# A minibinder for a DUF559 protein

The surface this binder covers is a glycine- and histidine-rich loop, together with neighbouring helices, on the DUF559 domain-containing protein of Persicimonas caeni. The binder, 80 residues long, lays two helices across it. All structures and outcomes here are computed, and none comes from an experiment.

Target sequence: MRHQYTHRKALAERAKTLRKNQTKPERRLWSKLRKKQLDGRKFRRQYILEPFIVDFYCTSCRIAVEVDGPGHHNEEQARRDERRDELLAEKHGVRVLRFDVVEIYSEIDAVLEQIREACEEAEEAEEVEEE

Starting binder: SLQEKIEEAERDYASNTERMERFKQVLPDGQVNYPKAVRAGRVSRAKANEILGQMAELVVQFEQVVAQRLRKLLALRAQQ

Predicted complex (target, then binder):
């Protein structure tokens, strides 16, 4: 028996809305990741990793990238982020990198280098397992 | 407890004030010299104006967040 789950449809529509209404810091980072600009790696925007949607995701590396805007920073949010990151690692094998909007505008090259390094680490670990 | 909520609100206010000040320092300190980049042909005038406008909008957002955190702190302190 095949089911079309209501929450999955809601997530898909929410992801479509988020892609349409991307924040300006997100657009700035996307301009550097799109079209495989990070050494040939493909990133997707507002990618569904049920039950979550992440800002950017590299499927081959299983790296998620999240951008924190001005209103994101408080201790309650930090606790939710920690639990969210744990669930992403447990359910999907995904590592989350989180960057502040300050870094996006003042240190974009350093942000890109950290993303590249995480992707390289993931690729290196995969090579060891393949033997 | 009320005291724990007050302490959390104090930390949130302080940390967001620090974030705002860090961001403002990026703007005045000229991390990116857009007039020079436009003259050198590295960035179009339209692109430079777009980025500067985005940064100005973000300063307003940071100020609103800091104000929100302060209002929350003061409201909690009034309950003591």
């Amino acid at each position: 028996m095949r089911h079309q789950y209501t929450h999955r449809k809601a997530l898909a529509e929410r992801a479509k809305t988020l892609r349409k209404n991307q924040t300006k810091p997100e657009r700035r980072l996307w301009s550097k990741l799109r079209k495989k600009q990070l050494d040939g790696r493909k990133f997707r925007r507002q990618y569904i990793l049920e039950p979550f949607i992440v800002d950017f995701y590299c499927t081959s590396c299983r790296i998620a990238v999240e951008v924190d805007g001005p209103g994101h920073h408080n201790e309650e949010q930090a606790r939710r982020d920690e639990r969210r990151d744990e669930l992403l690692a447990e359910k999907h094998g995904v590592r989350v990198l989180r960057f502040d909007v300050v870094e996006i505008y003042s240190e974009i090259d350093a942000v890109l280098e950290q993303i590249r390094e995480a992707c390289e680490e993931a690729e290196e670990a995969e090579e060891v397992e393949e033997e | 407890s009320l005291q724990e909520k007050i302490e959390e609100a104090e930390r949130d206010y302080a940390s967001n004030t620090e974030r705002m000040e860090r961001f403002k320092q990026v703007l005045p300190d000229g991390q990116v010299n857009y007039p020079k980049a436009v003259r050198a042909g590295r960035v179009s005038r339209a692109k430079a104006n777009e980025i500067l406008g985005q940064m100005a909008e973000l300063v307003v957002q940071f100020e609103q967040v800091v104000a929100q955190r302060l209002r929350k702190l003061l409201a909690l302190r009034a309950q003591q």

Each trial edits the binder and is compared with the best design so far.

## The first helix and the target's loop

Q: What happens with E to D at position 8, R to K at 19 and R to K at 69?

A: The predicted loss is large, and no reliable pose emerges. Binder R19 originally hydrogen-bonds to the backbone of target G69 and P70 and pairs with D100, while binder R69 bonds to the same loop. The edits preserve charge, so reach and hydrogen-bond geometry probably matter too.

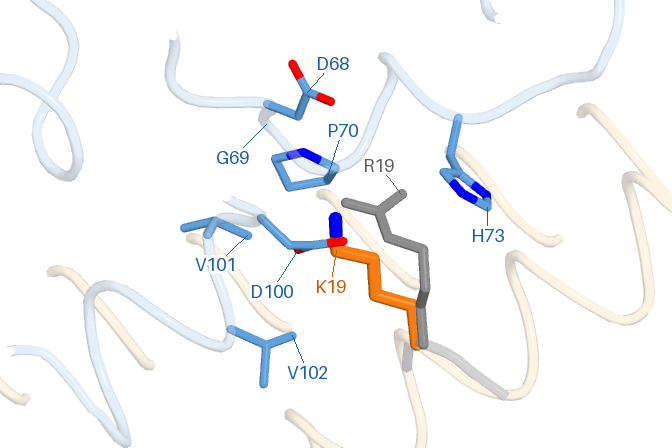
R to K at 19 near target P70 and D100, on the earlier pose, with the old side chain gray, the new orange and the target blue. Throughout, dashed lines are the polar contacts of just the one model drawn; a bond that most other predictions lack is treated as absent in the text.

Q: How about R to H at position 11, S to Q at 15 and R to I at 22?

A: This scores far below the start, with no dependable placement. Binder R11 forms a salt bridge with target E75, which a shorter, mostly neutral histidine is unlikely to keep. The changes beside target H73 and V102 may also contribute.

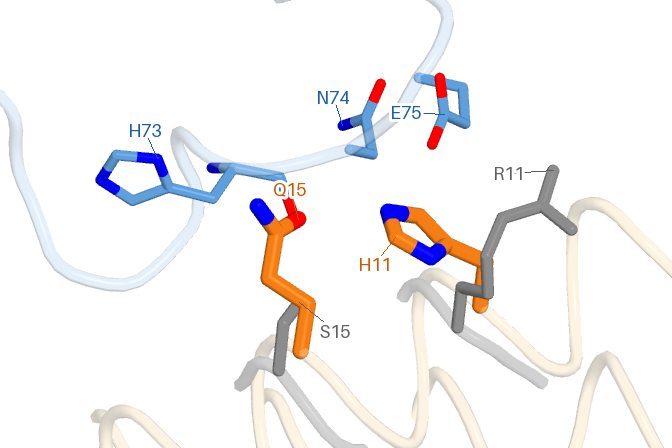
R to H at 11 and S to Q at 15 beside target H73, N74 and E75.

Q: What follows from R to L at position 19, M to V at 55 and E to Y at 57?

A: Binding is predicted to weaken greatly, and the pose is uncertain. Leucine cannot make the polar bonds of binder R19, tyrosine cannot form E57's salt bridge to target K24, and valine has less reach toward target Y105.

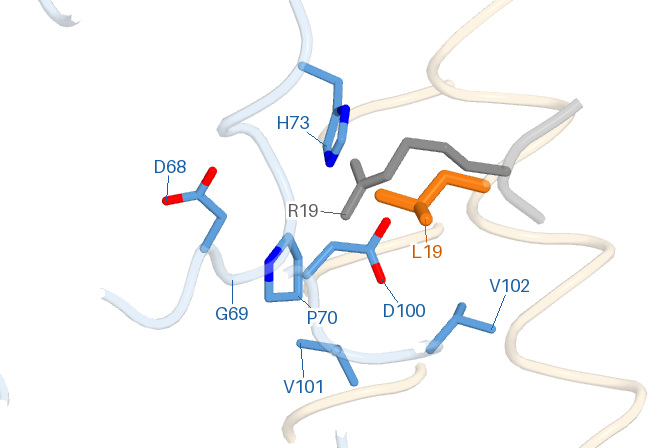
R to L at 19 near target G69, P70 and D100.

Q: What does Y to L at position 13 do alone?

A: It is predicted to destabilize the complex severely, leaving no trustworthy pose. Binder Y13 has no consistent target contact, so the interface does not explain this. It may support the binder's own fold.

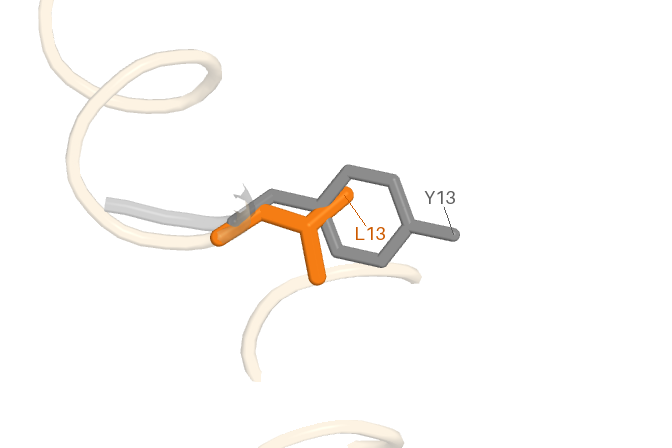
Y to L at 13 on the earlier pose, with no target residue close enough to draw.

## The patch around target V102 and Y105

Q: And F to E at position 23?

A: It scores about level with the start and is not kept. The binder adopts a different pose: where phenylalanine rests on target V102 and Y105, glutamate meets target T23 and the K24 backbone. The tie therefore does not show that the original patch accepts a charge.

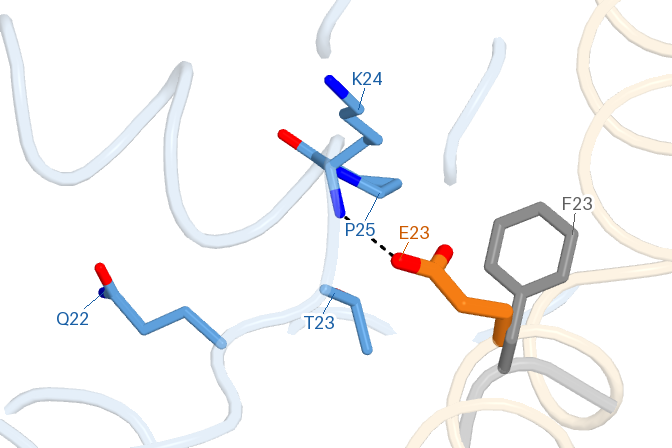
F to E at 23 near target T23 and K24, with the old binder laid onto the new pose.

Q: Where do E to Y at position 8, D to H at 12 and Q to I at 54 lead?

A: To a large predicted loss and an unresolved pose. The original residues make a salt bridge to target R79 and hydrogen bonds to the E75 backbone and Y105, respectively. Losing any of these could contribute.

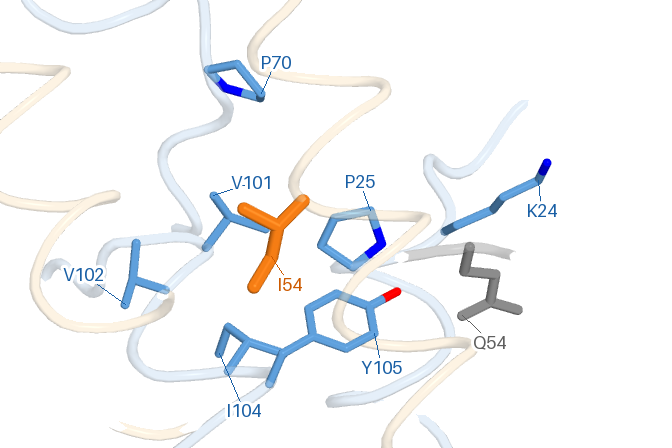
Q to I at 54 near target K24 and Y105, on the earlier pose.

Q: What about E to V at position 8, Q to E at 31 and L to H at 58?

A: The modelled interaction gets much weaker, with no convincing pose. Binder L58 nestles among target P25, P70, V101 and Y105, a nonpolar site that plausibly disfavors histidine, though this trial does not isolate it.

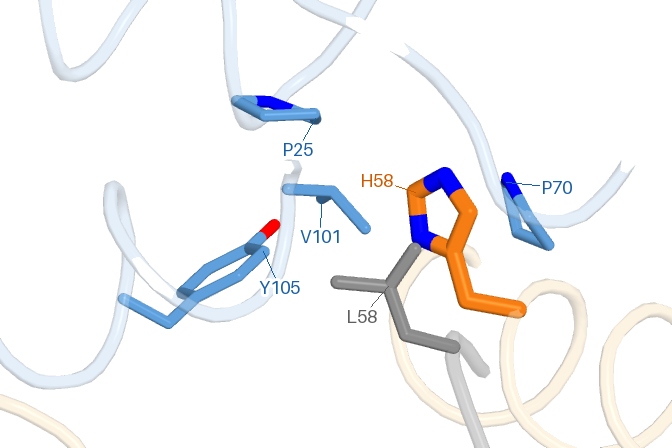
L to H at 58 among target P25, P70, V101 and Y105.

Q: How does F to L at position 23 fare?

A: It scores above the start and becomes the best design so far. Leucine only grazes target V102 and leaves Y105, while binder I51 picks up target R28. The contacts do not clearly explain the gain, but a smaller side chain may let the helices settle better.

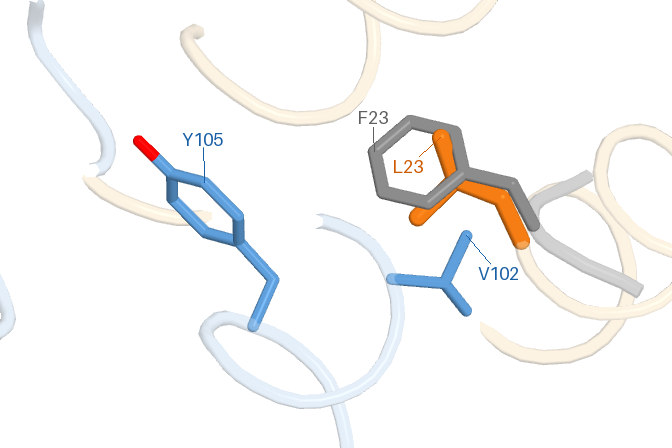
F to L at 23 beside target V102 and Y105.

## The edges of the interface

Q: What comes of E to V at position 8, Q to K at 31 and R to Y at 69?

A: The prediction barely moves, and the edits are dropped. Valine gives up the salt bridge to target R79, and tyrosine trades backbone bonds with target G71 and H73 for packing and a hydrogen bond with N74. Binder K31 makes no lasting contact. The old polar links appear replaceable.

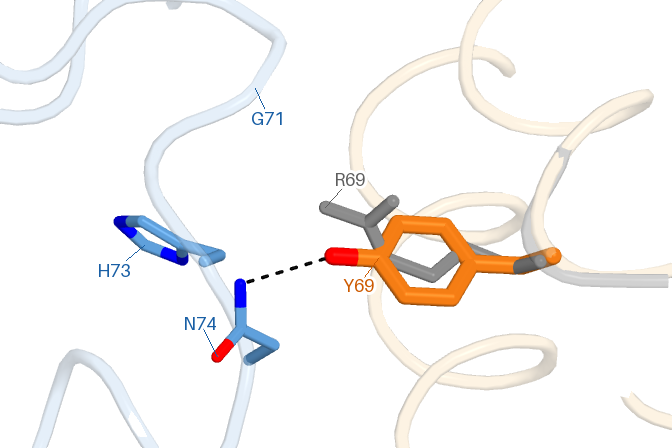
R to Y at 69 near target G71, H73 and N74.

Q: What is the effect of L to M at position 23, D to N at 29 and V to T at 43?

A: This scores far below the best design so far. The pose changes, putting methionine on target T23 and P25 and threonine loosely near V102. Binder positions 29 and 43 have no stable contacts beforehand, so the cause of the shift is unclear.

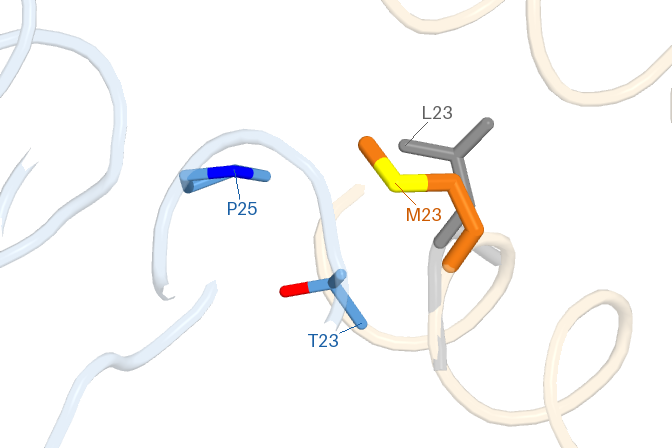
L to M at 23 near target T23 and P25, with the old binder laid onto the new pose.

## Around target P70 and D100

Q: What happens with D to R at position 12, R to G at 19 and R to G at 22?

A: Predicted binding falls sharply, and no pose is reliable. The glycines remove side chains that meet target D100 and V102, and may loosen the helix. Position 12 also reverses charge beside target N74 and E75.

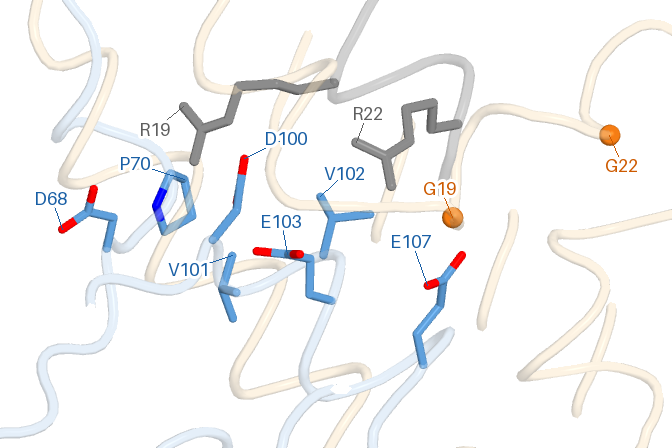
R to G at 19 and 22 near target D100 and V102, on the earlier pose.

Q: And S to D at position 15, R to I at 19 and M to Y at 55?

A: The predicted loss is large, with the placement in doubt. Isoleucine cannot bond to the target's loop or pair with D100. Tyrosine might also crowd target Y105, and aspartate adds charge beside H73.

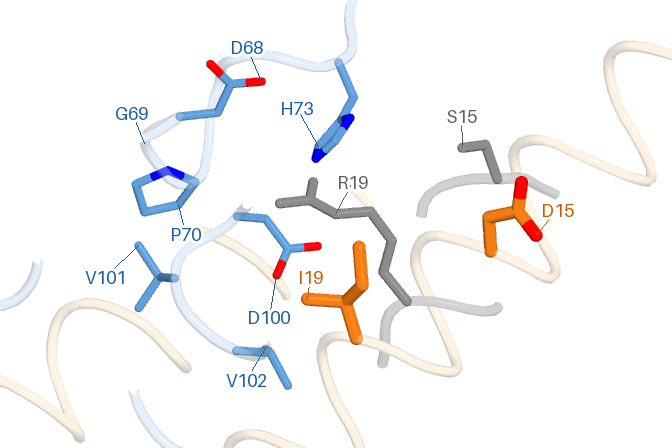
R to I at 19 and S to D at 15 near target H73 and D100.

Q: How do P to V at position 28, Q to E at 54 and V to T at 65 fare?

A: They are predicted to strengthen binding greatly, and all are carried forward. Binder E54 retains glutamine's contacts with target K24 and Y105, T65 still rests on P70, and V28 stays off the target. Binder R19 gains a bond to the target D68 backbone but stops packing on P70. Negative charge near target K24 or a more regular helix without proline could help, but neither is isolated.

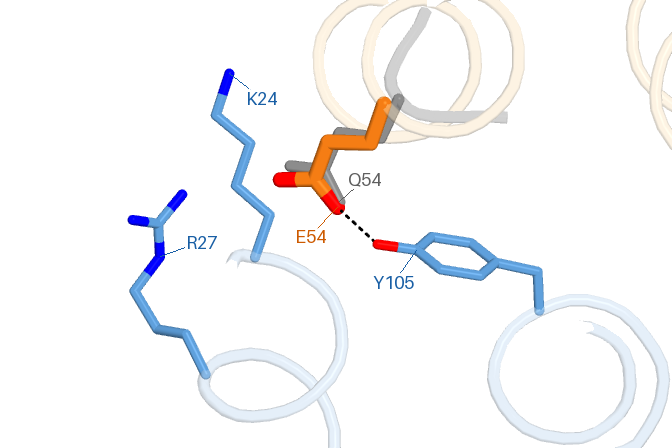
Q to E at 54 near target K24, R27 and Y105.

Q: What about D to E at position 12, E to Y at 54 and T to V at 65?

A: The modelled interaction gets much weaker. Binder E12 preserves the main contacts with target N74 and E75, and valine still covers P70. Tyrosine touches target K24 but loses the packing and hydrogen bond with Y105, making position 54 a plausible cause.

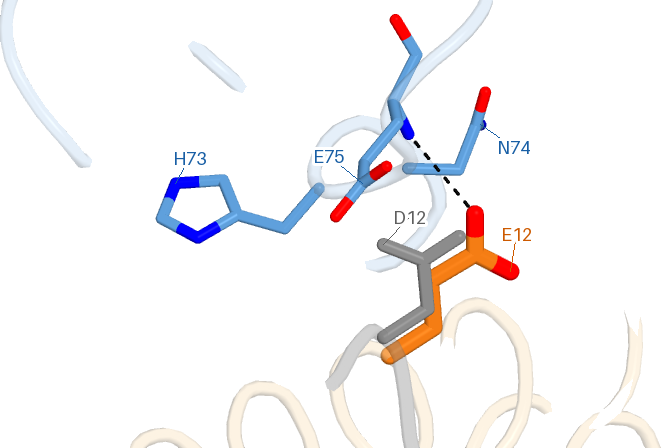
D to E at 12 beside target H73, N74 and E75.

Q: What follows from R to K at position 11, R to T at 19 and E to D at 54?

A: This scores far below the best design so far. Lysine loses the salt bridge to target E75, and threonine loses the bonds to the loop and D100. Aspartate drops the hydrogen bond to target Y105, and its new salt bridges with K24 and R27 apparently cannot compensate.

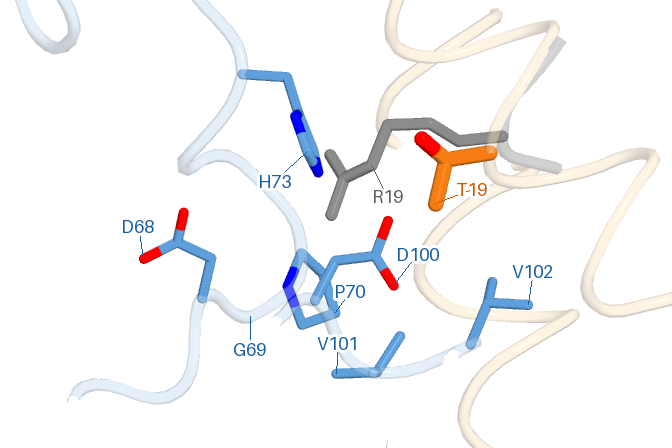
R to T at 19 near target P70, H73 and D100.

## The nonpolar centre and its rim

Q: Where do R to A at position 11, L to I at 23 and L to E at 58 lead?

A: They are predicted to destabilize the complex heavily, and no pose is dependable. Alanine cannot pair with target E75, and glutamate would put a charge in the nonpolar site by target P70 and V101. The isoleucine's share is unknown.

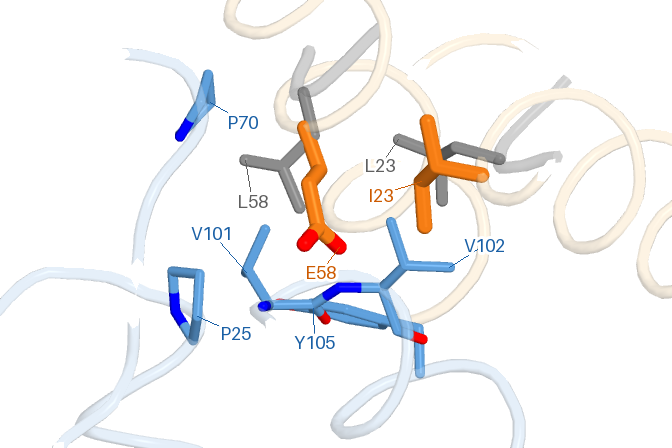
L to E at 58 and L to I at 23 near target P70, V101 and V102, on the earlier pose.

Q: What comes of E to V at position 8, L to M at 23 and R to Y at 69?

A: The result is a predicted gain, and all three edits are kept. Methionine lies against target V102 and Y105, binder V26 also reaches Y105, and tyrosine packs and bonds with target N74. Valine merely brushes target E75. The edits at 8 and 69 were part of an earlier tie, which suggests methionine helps, although it also appears in a large loss with other partners and a different pose.

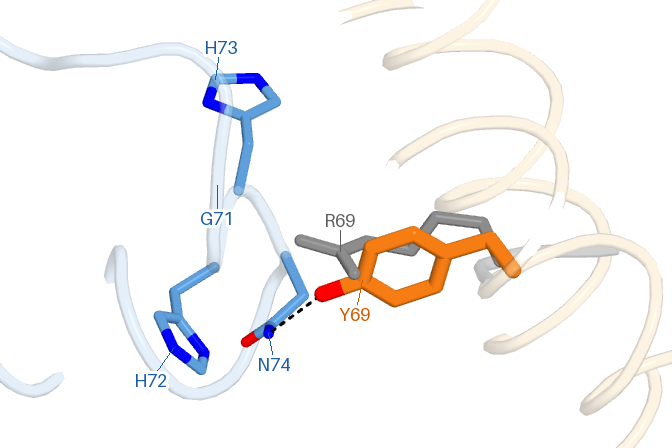
R to Y at 69 beside target G71, H73 and N74.

## What this target wants

The best design overall is this last one. It scores far above the start, has a confidently predicted interface, and carries V8, M23, V28, E54, T65 and Y69.

Final binder: SLQEKIEVAERDYASNTERMERMKQVLVDGQVNYPKAVRAGRVSRAKANEILGEMAELVVQFEQTVAQYLRKLLALRAQQ

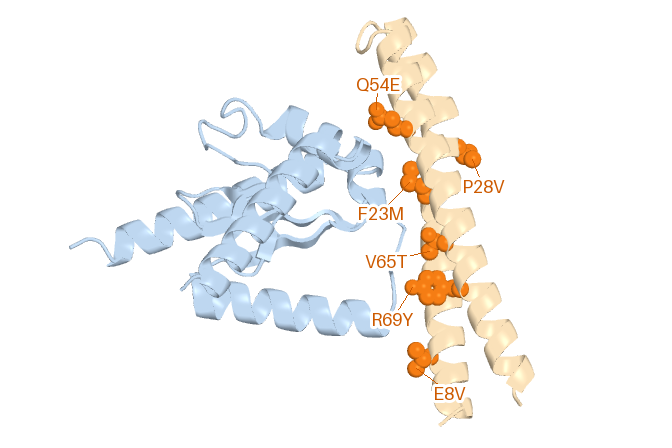
The final complex, with the target pale blue, the binder pale orange and side chains that differ from the start as orange spheres.

The predictions favor a nonpolar centre: binder L58 and F62 over target P70 and V101, with I51 and M55 against Y105. At position 23, leucine outscores phenylalanine, and the best design uses methionine.

Around that centre, they favor arginine at binder position 19 for the target's loop backbone and D100, and at 11 for E75. Glutamate suits position 54, where it bonds to target Y105, and 57, where it pairs with K24. Binder D12, N16, T65 and Y69 supply further hydrogen bonds along the loop and its end.

The predictions argue against replacing R11 or R19, even with lysine, against polar residues at 58, and against losing the Y105 hydrogen bond at 54, although all this evidence comes from combined edits. They also favor keeping binder Y13, even though it has no steady contact with the target.